# A nanobody against a Streptomyces acyl carrier protein

A phenylalanine on a helix of the target, a Streptomyces acyl carrier protein, offers its aromatic ring to several loops of a nanobody binder. All structures and binding effects described here come from calculation, not from experiment.

Target: MATTRRETLEDLIHWRRDLPELRAALRRHTGPATVTFTRSHAAAALERTIAGLAIPSQLAAWTQAVHFEEDVDINDNDLDLLTQFLLELSTPELFTPVTLATCQHWLVRLRSTLDG

Starting nanobody: QVQLVESGGGLVQAGGSLRLSCAASGRTYLIQMVGWFRQAPGKEREIVGAILIHNGRTYYADSVRGRVTISRDYAQNTVYLQMNSLKPEDTAVYYCAAVTLDDDGDDDENSIDIYWGQGTQVTVSS

Modelled complex:
């Protein structure tokens, strides 16, 4: 059975597949759908990169796909923090390069600001 | 590409207001985000705020939160920065930047480009 757009968007924010595969699937599935990006999604992507399962340039490309995808919303409680996360990692040319040190710094920020 | 022209800068008394404009031309349909940045003498360039074009979501730096608003005019391809309750520490050259994404559907890596305006001076006197 074909994967729905919502299922593909969930795969995107969870980074379950390679980005080229996800982009191709999103082009095929254009119906209405919305998913919510959370601290857990951001933390998991950082952990994947710190663990060496992705390199920083792949993290930046994934972050661009999430940041500029109009069907991805951000959790209201973390709107400012996660918008800053997506902004900084998707467009490092405007900020600082994405490195393992950057990933470790952001992971600390995401965990130290967790609250109800 | 894309060309950006800022306007609206000038001299204003502390507590005053100013509206900056960022007019875009060229291949404006590629613009995904517009950011406002500022650079004071001897300091690094810092973000003031940004707006995502597709949904209007905005971000504001803590130093200006509650005092600035970013908005856009679809018909004019213009993004505005409204600044209120201005302080001497807001004195800087203000720049807009447009982030473009060329997603033609055949690459696994989208081409991202950044275009900057020339800057407009804002001076806040006390």
């Amino acid at each position: 059975m074909a994967t729905t757009r919502r299922e593909t968007l969930e795969d995107l924010i969870h980074w379950r597949r390679d980005l080229p595969e996800l982009r191709a699937a999103l082009r095929r599935h254009t119906g209405p759908a919305t998913v919510t990006f959370t601290r857990s999604h951001a933390a998991a992507a950082l952990e994947r990169t710190i663990a060496g399962l992705a390199i920083p340039s792949q993290l930046a490309a994934w972050t661009q796909a999430v940041h500029f995808e109009e069907d991805v919303d951000i959790n209201d409680n973390d709107l400012d923090l996660l918008t800053q996360f997506l902004l900084e990692l998707s467009t490092p040319e405007l900020f600082t390069p994405v490195t393992l040190a950057t990933c470790q710094h952001w992971l600390v920020r995401l965990r130290s600001t967790l609250d109800g | 590409q894309v060309q950006l022209v800022e306007s609206g800068g000038g001299l204003v008394q502390a507590g005053g207001s100013l509206r900056l404009s960022c007019a875009a031309s060229g291949r404006t349909y590629l613009i995904q985000m517009v950011g406002w940045f500022r650079q004071a003498p001897g300091k690094e360039r810092e973000i003031v705020g940004a707006i995502l074009i597709h949904n209007g979501r905005t971000y504001y730096a803590d130093s200006v939160r509650g005092r600035v608003t970013i908005s856009r005019d679809y018909a004019q391809n213009t993004v505005y920065l409204q600044m209120n309750s201005l302080k001497p520490e807001d004195t800087a050259v203000y720049y807009c930047a447009a982030v473009t994404l060329d997603d033609d559907g055949d690459d696994d890596e989208n081409s991202i480009d950044i275009y900057w305006g020339q800057g407009t001076q804002v001076t806040v006197s006390s």

Numbering runs sequentially along each chain rather than following an antibody scheme. The phenylalanine is target F68, met by the binder's Q32 in CDR1, L52 and H54 in CDR2, and V99 in CDR3. The binder's framework covers target L94 and F95. Each mutant is made from, and compared with, the template: the best design so far.

## D108Y

D108Y leaves predicted affinity about the same. The CDR3 aspartate only grazes target P20 and R23, while the tyrosine rests against target L19. That new contact brings no evident benefit, and the starting design remains the template.

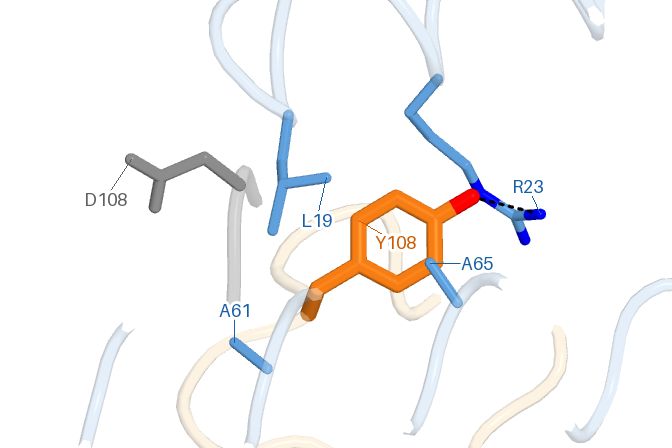
D108Y near target L19, R23, A61 and A65, with the old binder overlaid on the new pose: old side chain gray, new orange, target residues blue. Only one of the repeated predictions is pictured each time, with dashes for its possible hydrogen bonds; the text goes by what most predictions agree on, which may be fewer bonds.

## H54A+Y59D+L101E

With H54A+Y59D+L101E, predicted affinity falls sharply. In CDR2, Y59 lies across target T83, Q84 and L87, whereas aspartate reaches only T83. A54 keeps target E70 but loses F68, and E101 gives up the leucine's faint contact with F68. Replacing a broad ring with a short acid is a plausible cause, though the changes cannot be separated here.

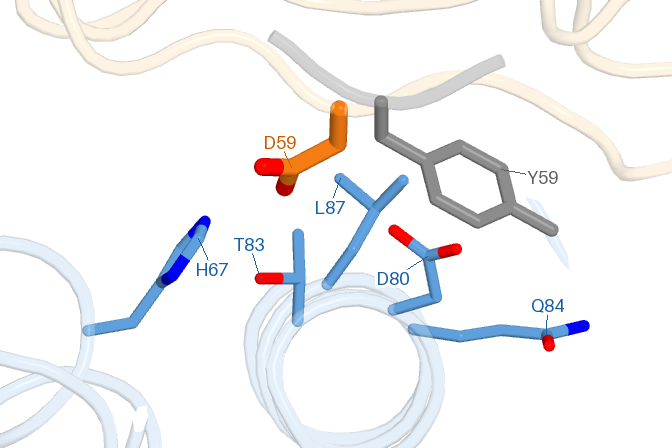
Y59D with target H67, D80, T83, Q84 and L87.

## H54G+D108Y

H54G+D108Y is expected to help, and becomes the template. Glycine gives up the histidine's packing on target F68 and barely reaches E70, which the binder's N55 now contacts. Y108 has no lasting partner. Since D108Y alone is neutral, the gain probably comes from H54G or the pairing; glycine may let CDR2 bend more comfortably.

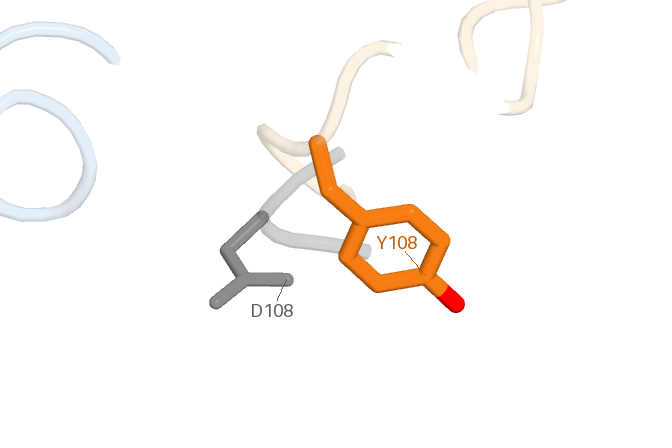
D108Y, with the old binder overlaid on the new pose and no target residue near enough to draw.

## G105E

G105E makes little difference to predicted affinity. Neither glycine nor glutamate holds on to the target from this CDR3 position, so the added charge seems to have nothing to work with. The template stays.

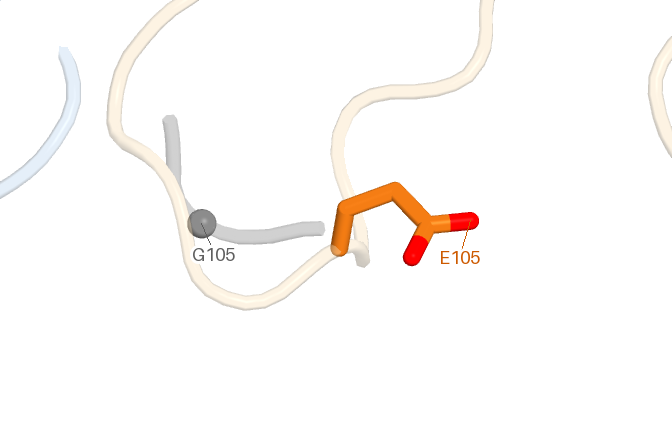
G105E, with the old binder overlaid on the new pose and no target residue within drawing range.

## M33F+G105D+D107S

M33F+G105D+D107S is predicted to destabilize the complex severely. In CDR1, M33 sits against target H67 and L87; phenylalanine keeps L87 and adds F68, T91 and L94, but leaves H67. S107 loses the aspartate's backbone hydrogen bond to target R23, and position 105 stays out of contact. The rigid ring may crowd the interface, or the lost bond may matter more.

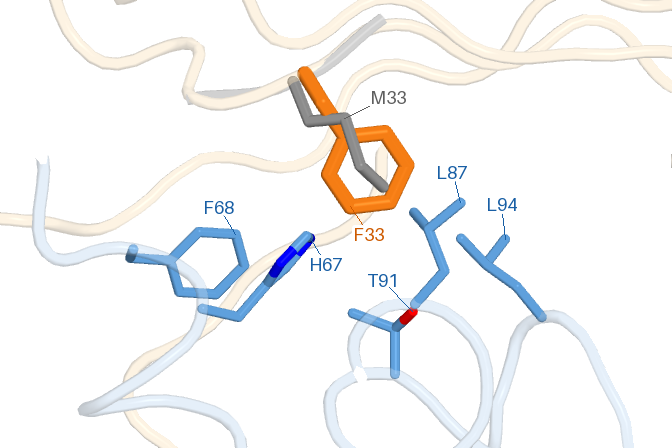
M33F among target H67, F68, L87, T91 and L94.

## R57L+I114V

Predicted affinity falls with R57L+I114V. The binder's R57 hydrogen-bonds to the backbone of target V72 and lies along I74, L79 and T83. Leucine cannot make that bond and also loses L79. In CDR3, the smaller V114 keeps target L94 but lets go of E93. Either shortening could be responsible.

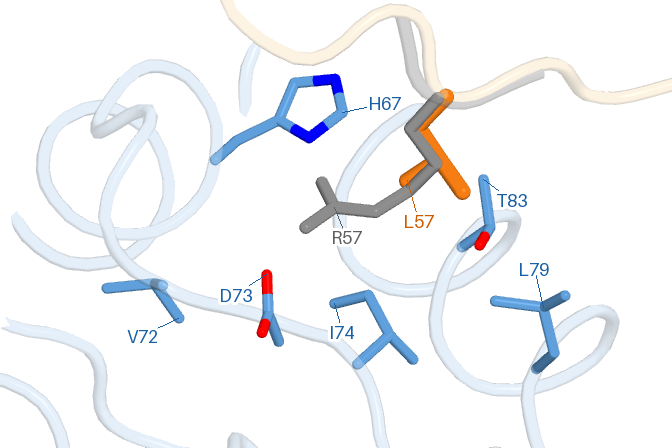
R57L beside target H67, V72, D73, I74, L79 and T83.

## N55D+D107G

N55D+D107G is expected to hurt badly. The binder's N55 rests on target E70, but aspartate loses that contact, plausibly through repulsion between acids. G107 merely brushes target P20, R23, A24 and R27, without the former backbone hydrogen bond to R23. Both changes remove an interaction, so the blame is unresolved.

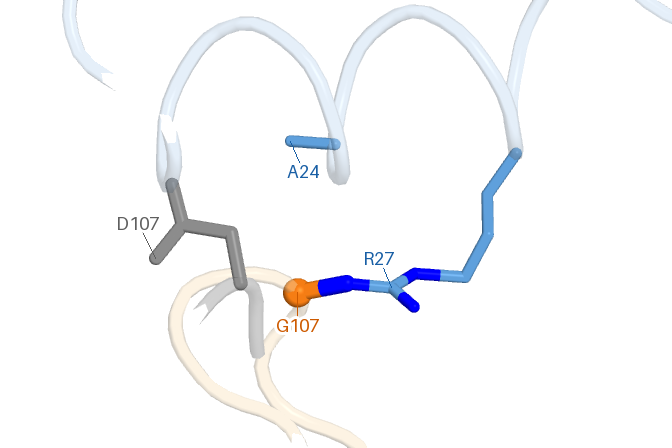
D107G near target A24 and R27, with the old binder overlaid on the new pose.

## Y59R

Y59R alone causes a large fall in predicted affinity. Tyrosine covers target T83, Q84 and L87 and hydrogen-bonds to Q84; arginine retains only T83, as aspartate did. A flat ring apparently fits this helix surface in a way neither charged side chain can.

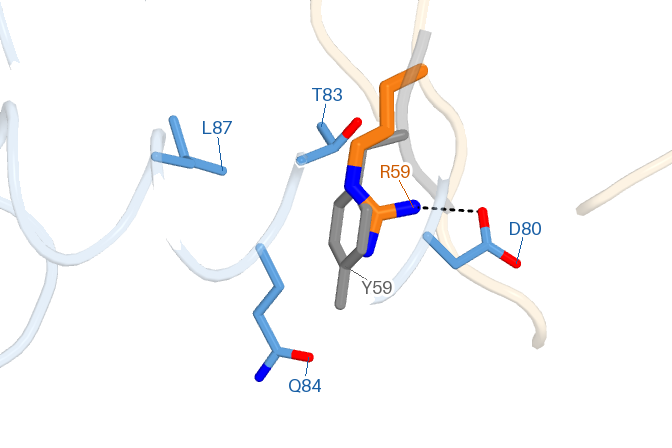
Y59R with target D80, T83, Q84 and L87.

## M33Q

M33Q is predicted to stabilize the complex and is carried forward. Methionine simply leans on target H67 and L87, whereas glutamine hydrogen-bonds to H67 and packs against F68. The binder's A50 picks up L87, though N55 leaves target E70. Glutamine has a similar reach to methionine, and its amide probably makes a better partner for the polar histidine.

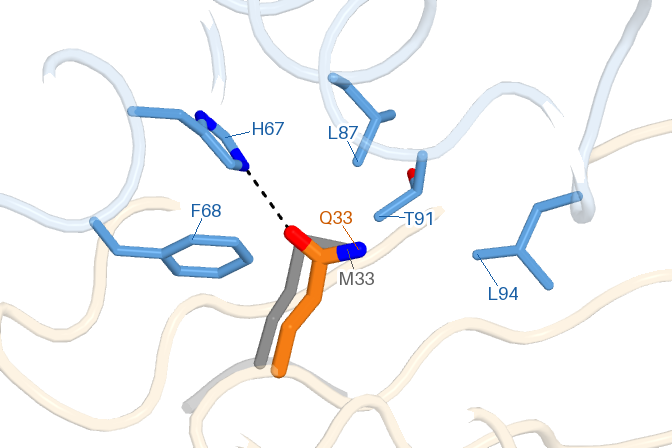
M33Q among target H67, F68, L87, T91 and L94.

## Q32K

Predicted affinity hardly moves with Q32K. Both side chains lie against target F68, suggesting that their shared carbon stem matters more than the tip. The binder's I47 loses target L87 without an evident net cost, and the template stays.

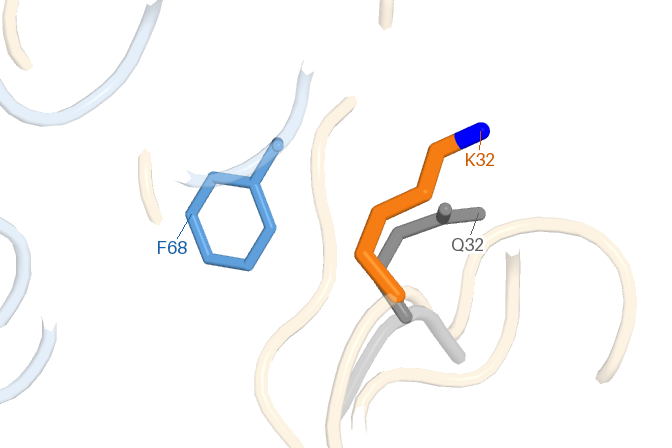
Q32K beside target F68.

## A50L

A50L is expected to hurt. Leucine touches target L87 just as alanine does, but its neighbours rearrange. Binder I47, R57 and R65 lose packing on target L87, T83 and D80, respectively, while binder Y59 gains D80 and L101 gains F68. The extra bulk likely disturbs an already close fit.

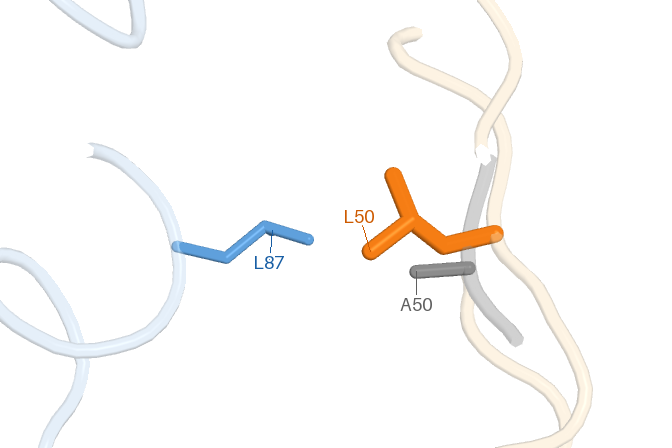
A50L against target L87.

## Q33T+G105Y

Predicted affinity falls steeply with Q33T+G105Y. The shorter threonine loses the hydrogen bond to target H67 and scarcely reaches F68 or L87. Binder I47 and A50 also leave L87, and F37 leaves target F95. CDR3 gains contacts, including backbone hydrogen bonds from Y105 and D106 to target R23, but these seemingly cannot offset the loosened centre.

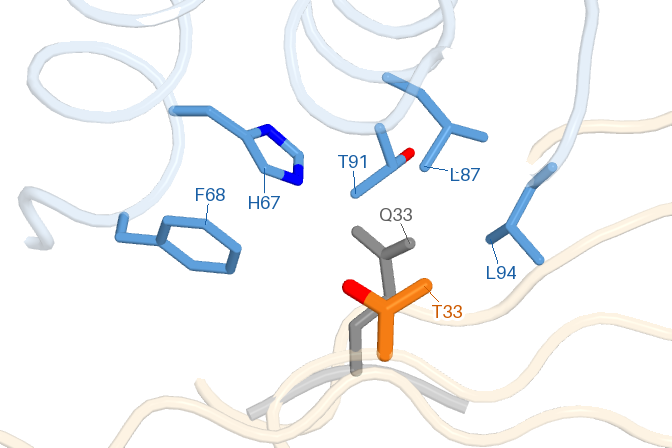
Q33T with target H67, F68, L87, T91 and L94.

## R57K

R57K is predicted to destabilize the complex. Lysine keeps the positive charge but only skims target V72 and I74, losing the backbone hydrogen bond and the packing on L79 and T83. Binder Y108 gains target P20, while I47 loses L87. Arginine's reach and flat guanidinium group therefore seem to matter beyond its charge.

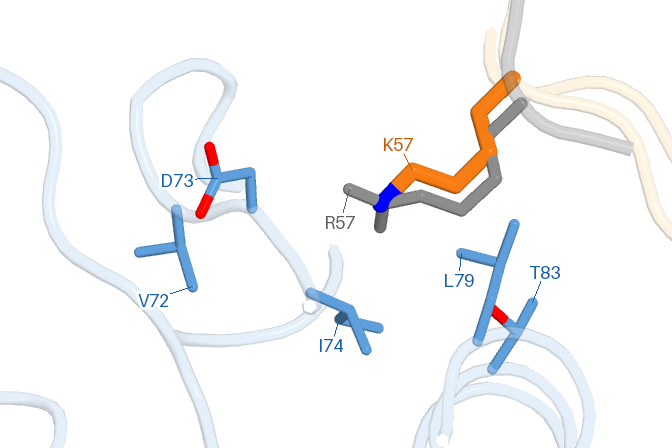
R57K near target V72, D73, I74, L79 and T83.

## D103E+G105Y+E109P

D103E+G105Y+E109P leaves predicted affinity essentially level. In CDR3, E103 loses the aspartate's salt bridge to target R27, while Y105 packs against target R23 and makes a backbone hydrogen bond to it. P109 drops a marginal contact with R23. Gains and losses may cancel, and the template stays.

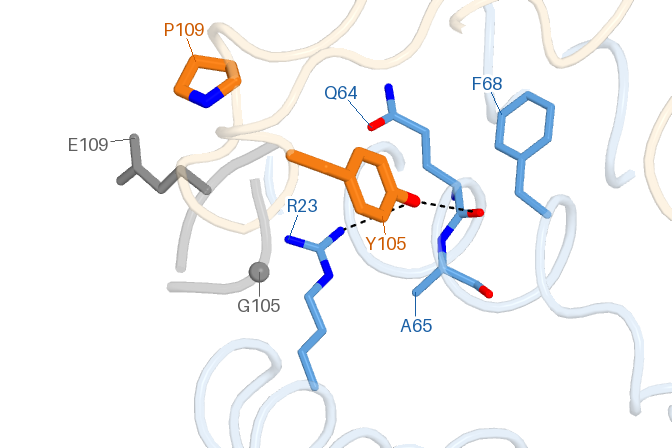
G105Y and E109P with target R23, Q64, A65 and F68, the old binder overlaid on the new pose.

## L101E+D103I+G105E

Predicted affinity rises with L101E+D103I+G105E, which becomes the template. Position 103 trades its salt bridge to target R27 for isoleucine packing on R23, while both glutamates make only glancing contacts. Binder Y108 now settles on target P20 and R23, and N110 hydrogen-bonds to target Q64. Arginine's stem offers a nonpolar surface, so the loop may simply sit better, but no single change can take the credit.

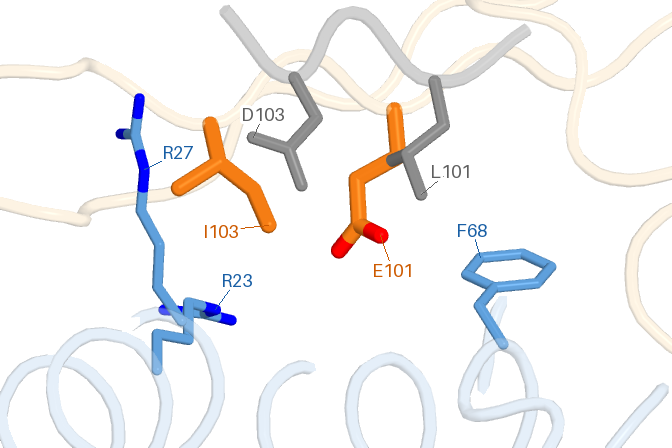
D103I and L101E with target R23, R27 and F68.

## Y59F+V99H+N110R

Y59F+V99H+N110R is expected to hurt greatly. F59 preserves the tyrosine's packing on target T83, Q84 and L87. H99 keeps target T91 but exchanges F68 for L94, and R110 loses both target R23 and the hydrogen bond to Q64. Binder I103 leaves R23, Y108 loses its backbone bond there, and F37 leaves target F95. This points toward the CDR3 changes, although the missing tyrosine hydroxyl may also count.

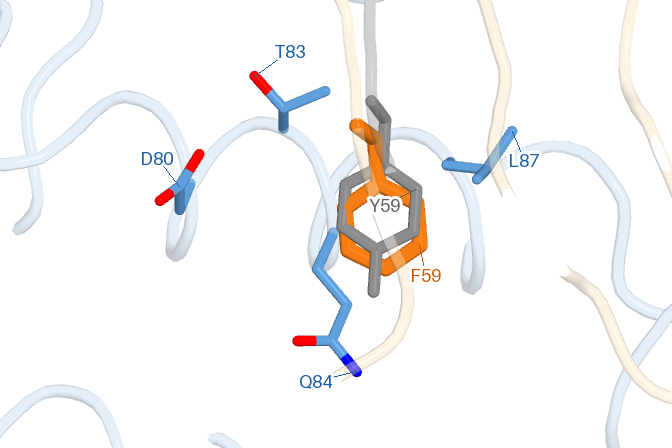
Y59F with target D80, T83, Q84 and L87.

## The resulting design

The best design carries M33Q+H54G+L101E+D103I+G105E+D108Y. Its predicted affinity is far above that of the start, and its interface is modelled with confidence.

Final nanobody: QVQLVESGGGLVQAGGSLRLSCAASGRTYLIQQVGWFRQAPGKEREIVGAILIGNGRTYYADSVRGRVTISRDYAQNTVYLQMNSLKPEDTAVYYCAAVTEDIDEDDYENSIDIYWGQGTQVTVSS

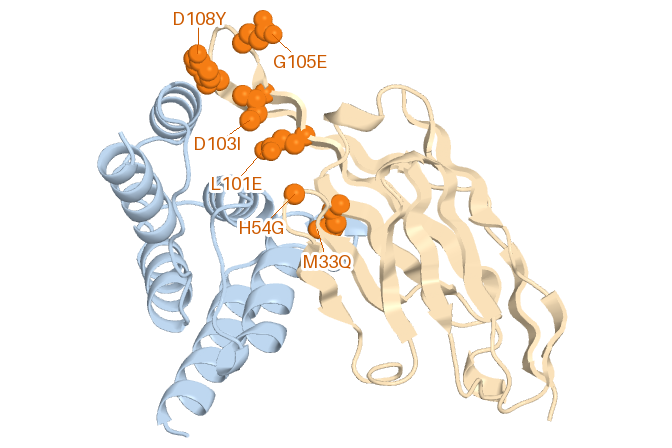
The final complex, target pale blue and binder pale orange, with side chains that differ from the start as orange spheres.

## What this target wants

At target H67 and F68, the predictions favor a long hydrogen-bonding side chain at binder position 33, with Q32, L52, V99 and I112 packed around the phenylalanine. Lysine is tolerated at 32. They favor tyrosine at 59 over target T83, Q84 and L87, a small residue at 50, and arginine at 57 to reach the target's V72 backbone. Glycine at 54 probably helps.

Binder F37, I47, I114 and W116 supply nonpolar cover for target L94 and F95, and R65 pairs with target D80, though none is tested alone. Around target R23, the favored CDR3 packs through I103 and Y108, while N110 bonds to target Q64; that evidence comes from combined changes.

The predictions argue against charge at 59, bulk at 50 and lysine at 57. More tentatively, they discourage a ring or a short side chain at 33, an acid at 55, replacing D107, and larger residues at 99 and 110.